# Substitutions at the interface of a nanobody with PTS sugar transporter subunit IIA

The surface that the nanobody (VHH) covered on its target, PTS sugar transporter subunit IIA, was built from helices, loops and strand residues, and mixed hydrophobic side chains with polar and charged ones.

Target sequence: MKKITDYLKVETVNLNLEAKDKKAVLKELFEQLQNSSEITDKSKCYEDLLEREKLGSTGIGEGFAIPHAKSDFVKELIMTVGISKNPIEYDAVDGKPVNIFFMFLSPNELSQEYLILLAKISRFIREPNFKSELLSAKSKEEIAEILLSKEED

Starting binder: QVQLVESGGGLVQAGGSLRLSCAASESLFNLYTLGWFRQAPGPEREFVATILGDGGLIYYRNSVKGRFTISRDNAKNTVYLQMNNMKPEDTAVYYCAAGSDIIGRRAEQYQYWGQGTQVTVSS

All structures and changes in binding described here were computed, not measured. Numbering is sequential along each chain and follows no antibody scheme.

Initially, binder CDR3 lay against target Arg52, Leu55, Ile66 and His68, while CDR2 reached target Ile60, Val93 and Ser122, and CDR1 met target Gln112. Each variant was made from, and compared with, the best design so far, termed the reference.

## G56W+L57M

Predicted binding held with G56W+L57M. In CDR2, Gly56 had only grazed the target, whereas Trp56 lay against target Ala119 and Arg123 and formed a backbone hydrogen bond with Arg126. Met57 kept the leucine's contact with target Ser122 and added Ile60. The extra contacts brought no net benefit, and the starting design remained the reference.

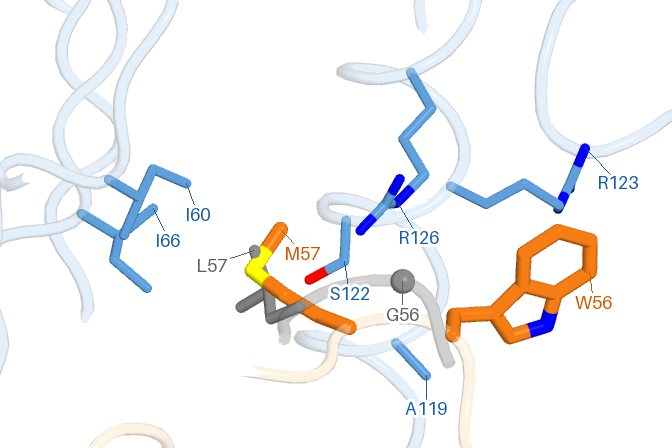
G56W+L57M near target Ile60, Ala119, Ser122, Arg123 and Arg126, with old side chains gray, new ones orange and target residues blue. Here and below, any dashes link polar atoms that lie close in one sampled model; the text follows the consensus of the predictions, so the two can differ.

## I102V+R105K

Modelled binding was impaired under I102V+R105K. In CDR3, the shorter Val102 retained target Ile66 and Leu118 but no longer reached His68, which binder Ile103 also lost. Lys105 lacked the arginine's hydrogen bond to the backbone of target Ser57. Either substitution could have been responsible, and neither was kept.

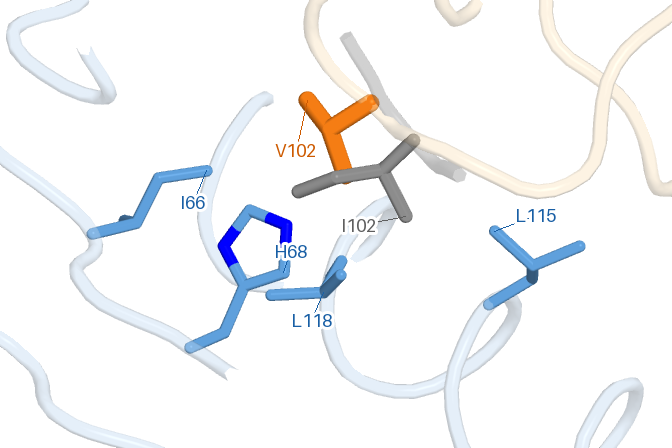
I102V with target Ile66, His68, Leu115 and Leu118.

## Y59W+Q109D

Y59W+Q109D appeared to impair predicted binding severely. Binder Tyr59 in CDR2 had rested on target Ile60 and Val93, and Gln109 in CDR3 on target Leu55. The variant could not be placed reliably on the target, so no new contacts were available to distinguish the effect of added bulk from that of added charge.

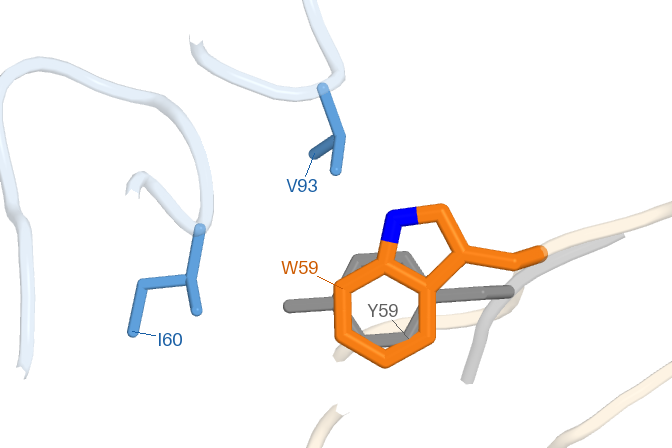
Y59W with target Ile60 and Val93.

## D54E

Carrying D54E, the binder formed a predicted interaction that matched that of the reference. Asp54 in CDR2 had only brushed target Arg123, and the longer glutamate found no stable partner, although binder Gly55 gained a backbone hydrogen bond to target Arg126. The side chain seemed peripheral, and aspartate was retained.

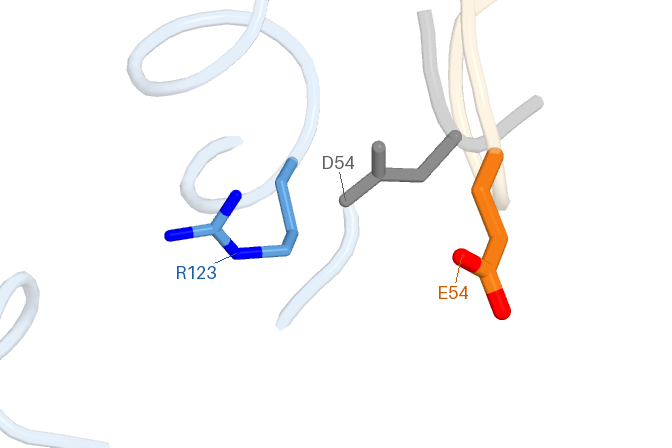
D54E beside target Arg123.

## L52F

When L52F was introduced into the reference, computed binding improved. Leu52 in CDR2 had scarcely reached target Leu115, whereas Phe52 packed against Leu115, Leu118 and Ala119. Binder Leu31 and Tyr32 also closed onto target Leu115, and binder Ser100 gained a hydrogen bond to target Lys70, though binder Ile102 lost target His68. The larger aromatic side chain probably filled space over this hydrophobic helical face. The variant became the reference.

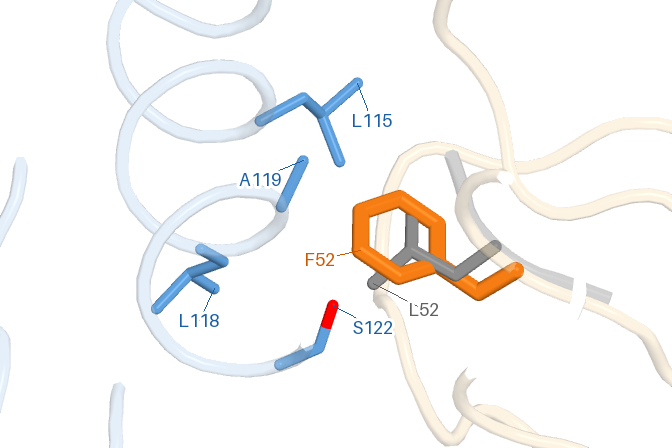
L52F with target Leu115, Leu118, Ala119 and Ser122.

## L57R

Predicted binding worsened sharply with L57R. Leu57 in CDR2 had packed against target Ile60 and Ser122. Arginine instead hydrogen-bonded to Ser122 and the Ile60 backbone, and formed a salt bridge with target Glu62. Elsewhere, binder Leu31, Ile103 and Arg106 lost their packing against target Leu115, His68 and Leu55, respectively. Polar groups must shed water to enter an interface, and the new bonds plausibly failed to repay both that cost and the lost packing.

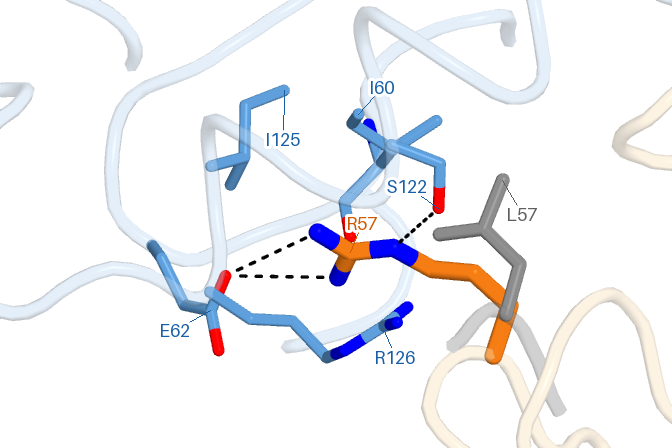
L57R with target Ile60, Glu62 and Ser122.

## Y32L+Y59D

Under Y32L+Y59D, modelled binding was impaired. Leu32 in CDR1 kept only a glancing contact with target Leu115, and Asp59 gave up the tyrosine's packing against target Val93. Binder Leu31, Leu57 and Asp101 also lost packing contacts, while binder Asp54 gained a salt bridge to target Arg126. Removing the aromatic rings may have loosened the interface, but their contributions were not separated.

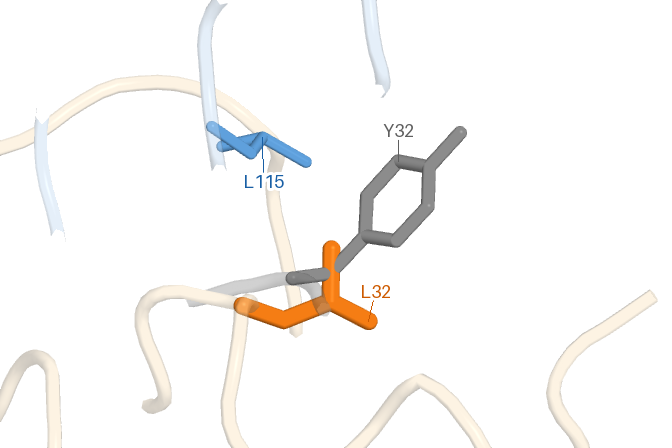
Y32L beside target Leu115.

## Y32F

Y32F appeared to have no effect on predicted binding. Phenylalanine lay against target Leu115 as tyrosine had, while CDR3 gained backbone hydrogen bonds and rearranged its contacts with target His68. The hydroxyl therefore seemed dispensable, although the reference kept Tyr32.

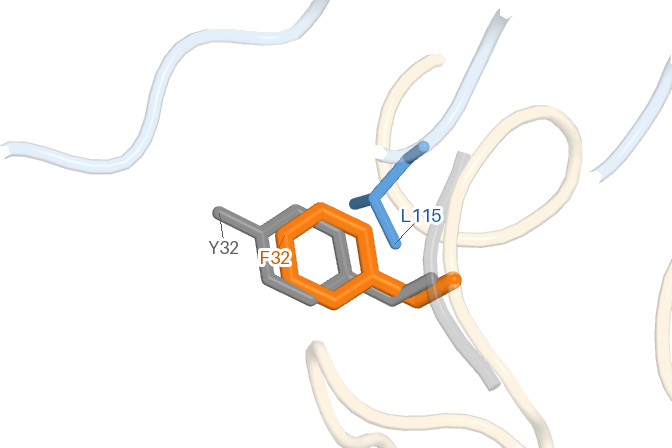
Y32F beside target Leu115.

## S100R

With S100R, the binder formed a weaker computed interaction than the reference did. Ser100 in CDR3 had hydrogen-bonded to target Lys70. Arg100 made a backbone hydrogen bond to that lysine and packed against target Leu115, which binder Leu31 lost. Placing a positive charge near Lys70 was probably unfavorable, and serine was retained.

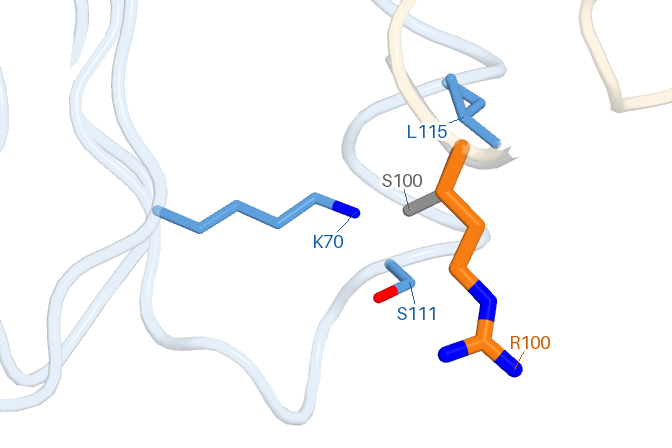
S100R with target Lys70, Ser111 and Leu115.

## L57V+R105N

Introducing L57V+R105N greatly weakened predicted binding. Val57 kept target Ile60 but lost Ser122. Arg105 had made only marginal contacts in this reference, and Asn105 hydrogen-bonded to the backbone of target Leu55. Despite some gains elsewhere, binder Asp101 and Ile103 both ceased to pack against target His68. Lost packing may have contributed, but the contacts did not fully explain so large a decline.

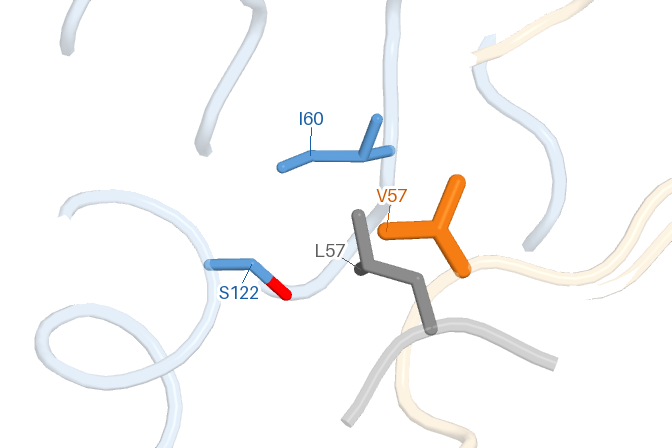
L57V with target Ile60 and Ser122.

## D101Q+R105M

Computed binding worsened markedly with D101Q+R105M, and no reliable bound arrangement emerged. Asp101 in CDR3 had formed a salt bridge with target Arg52 and a hydrogen bond to His68, packing against both. Neutral glutamine cannot form that salt bridge, which offered a likely explanation, although the simultaneous replacement of binder Arg105 left the cause uncertain.

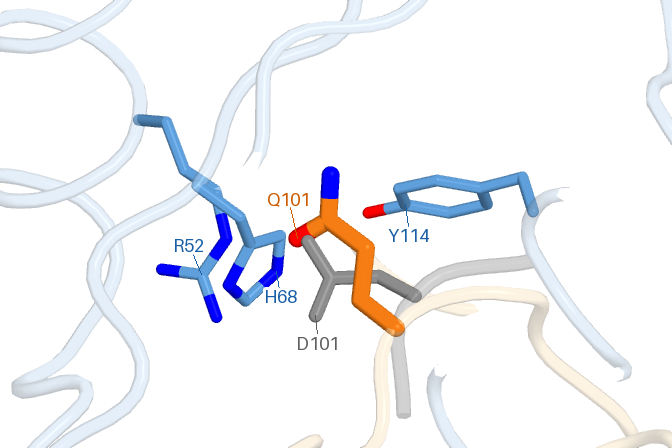
D101Q with target Arg52, His68 and Tyr114.

## Y59R

Modelled binding was impaired under Y59R. Where the tyrosine ring had rested on target Val93, arginine hardly made contact. Binder Tyr32 also lost target Leu115, and binder Ser100 its hydrogen bond to target Lys70. In line with the variant containing Asp59, this suggested that a charged side chain suited the hydrophobic patch poorly.

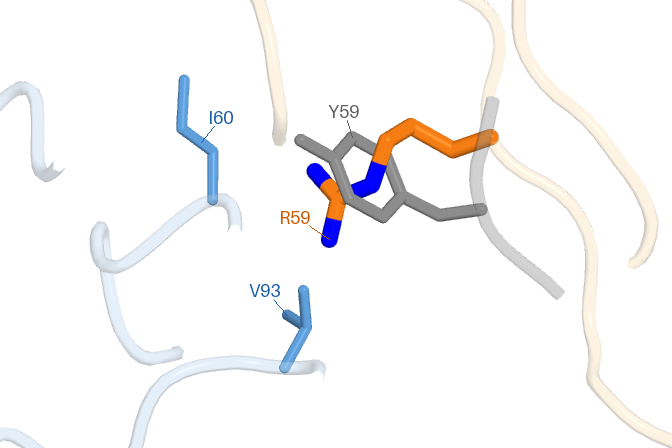
Y59R with target Ile60 and Val93.

## D101Y

D101Y was predicted to impair binding severely. The bulky, neutral tyrosine replaced the carboxylate that had engaged target Arg52 and His68, and the binder could no longer be positioned with confidence. This substitution isolated the importance of Asp101, though lost charge and steric crowding both remained possible causes.

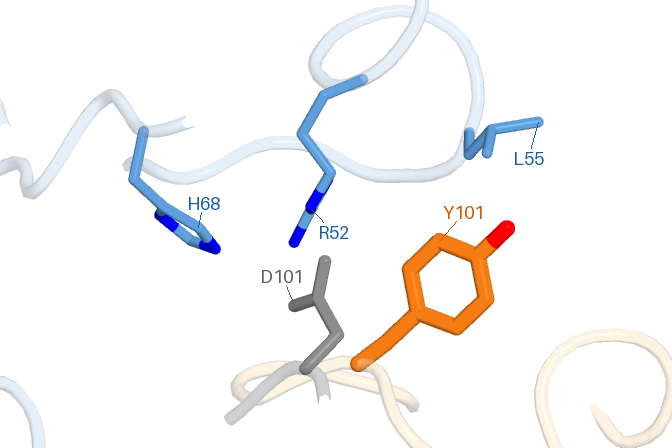
D101Y with target Arg52, Leu55 and His68.

## G56D+S100D

Carrying G56D+S100D, the binder formed a stronger predicted interaction than the reference. Gly56 in CDR2 had merely skimmed target Arg126, whereas Asp56 formed a salt bridge with it and packed against Ser122, Arg123 and Arg126. In CDR3, Asp100 replaced the serine's hydrogen bond to target Lys70 with a salt bridge, hydrogen-bonded to target Ser111 and lay against Leu115.

Charge complementarity probably explained the gain. That reading also fitted the lack of benefit in the Trp56 variant and the penalty for Arg100, although neither aspartate was tried alone. Both joined Phe52 in the new reference.

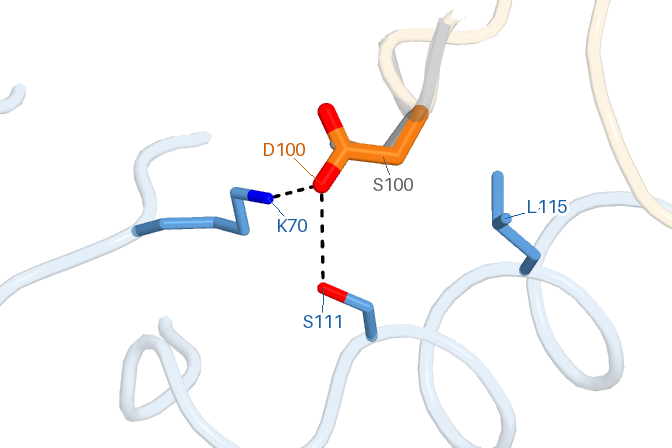
S100D with target Lys70, Ser111 and Leu115.

## I102P+Q111E

When I102P+Q111E was introduced into CDR3, computed binding improved. Pro102 kept the isoleucine's contact with target Leu118 and exchanged target Ile66 for His68. Binder position 111 made no persistent contact as either glutamine or glutamate. Proline may have restrained the loop, or the added negative charge may have suited the basic site from a distance, but the contacts did not settle the matter. Both substitutions were carried forward.

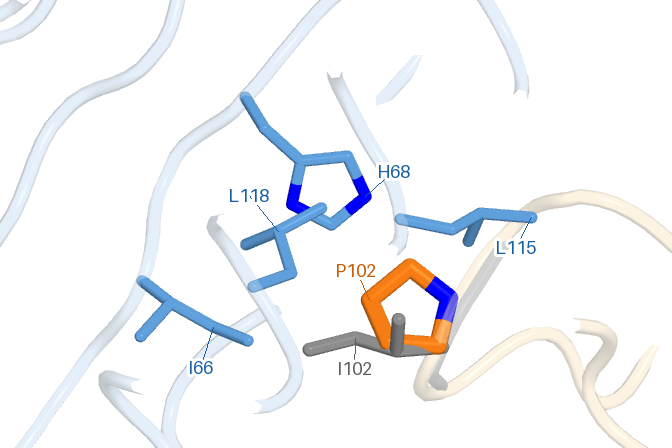
I102P with target Ile66, His68, Leu115 and Leu118.

## D56G+R105P

Predicted binding worsened with D56G+R105P. Reverting to Gly56 removed the salt bridge to target Arg126 and the surrounding packing. Pro105 only grazed target Leu55 and lacked the hydrogen bond that Arg105 made to the backbone of target Ser57 in this reference. Either loss could have mattered, and a new backbone hydrogen bond from binder Ile103 to target Arg52 apparently did not compensate.

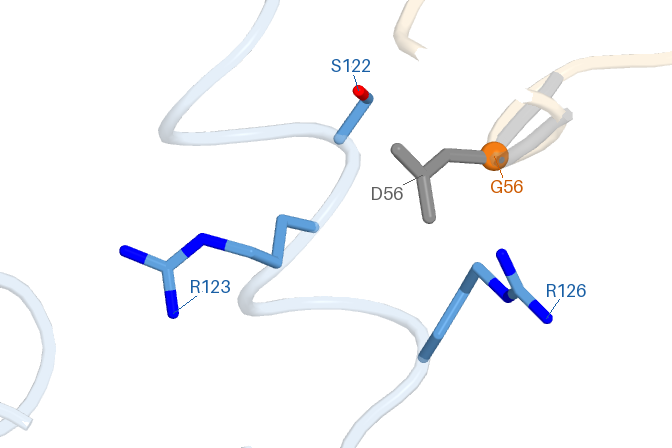
D56G with target Ser122, Arg123 and Arg126.

## L52F+G56D+S100D+I102P+Q111E

The best design overall combined these substitutions. It was predicted to bind far better than the starting nanobody, and its interface was modelled with confidence.

Final binder: QVQLVESGGGLVQAGGSLRLSCAASESLFNLYTLGWFRQAPGPEREFVATIFGDGDLIYYRNSVKGRFTISRDNAKNTVYLQMNNMKPEDTAVYYCAAGDDPIGRRAEQYEYWGQGTQVTVSS

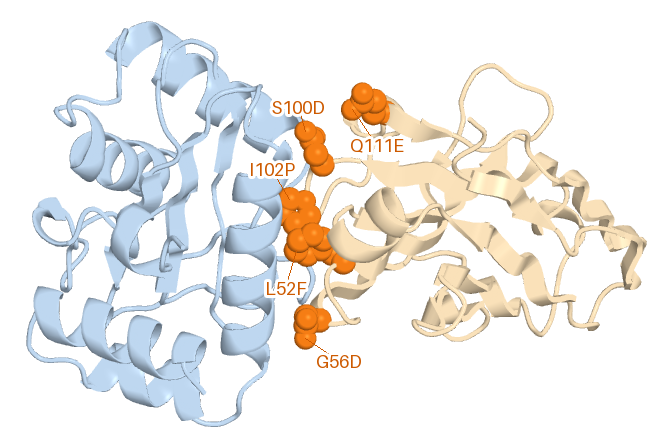
The whole final complex, with the target pale blue, the binder pale orange and side chains that differ from the start as orange spheres.

The predictions favored a binder that combined hydrophobic packing with acidic side chains facing the target's basic residues. Binder Asp101, paired with target Arg52 and His68, had the clearest individual support among the acids. Asp56 and Asp100, facing target Arg126 and Lys70, were favored together.

For packing, the models favored binder Phe52 over target Leu115, Leu118 and Ala119, with tyrosine or phenylalanine at binder position 32. Binder Leu57 and Tyr59 covered target Ile60, Val93 and Ser122. Binder Pro102, favored jointly with Glu111, sat at target His68 alongside binder Ile103, which was never varied.

The predictions argued against arginine at binder positions 57, 59 or 100, and against replacing Asp101. Keeping Arg105 also seemed prudent, since every variant lacking it fared worse, though each carried another substitution. Additional polar contacts were a poor guide to predicted binding when existing packing was lost along the way.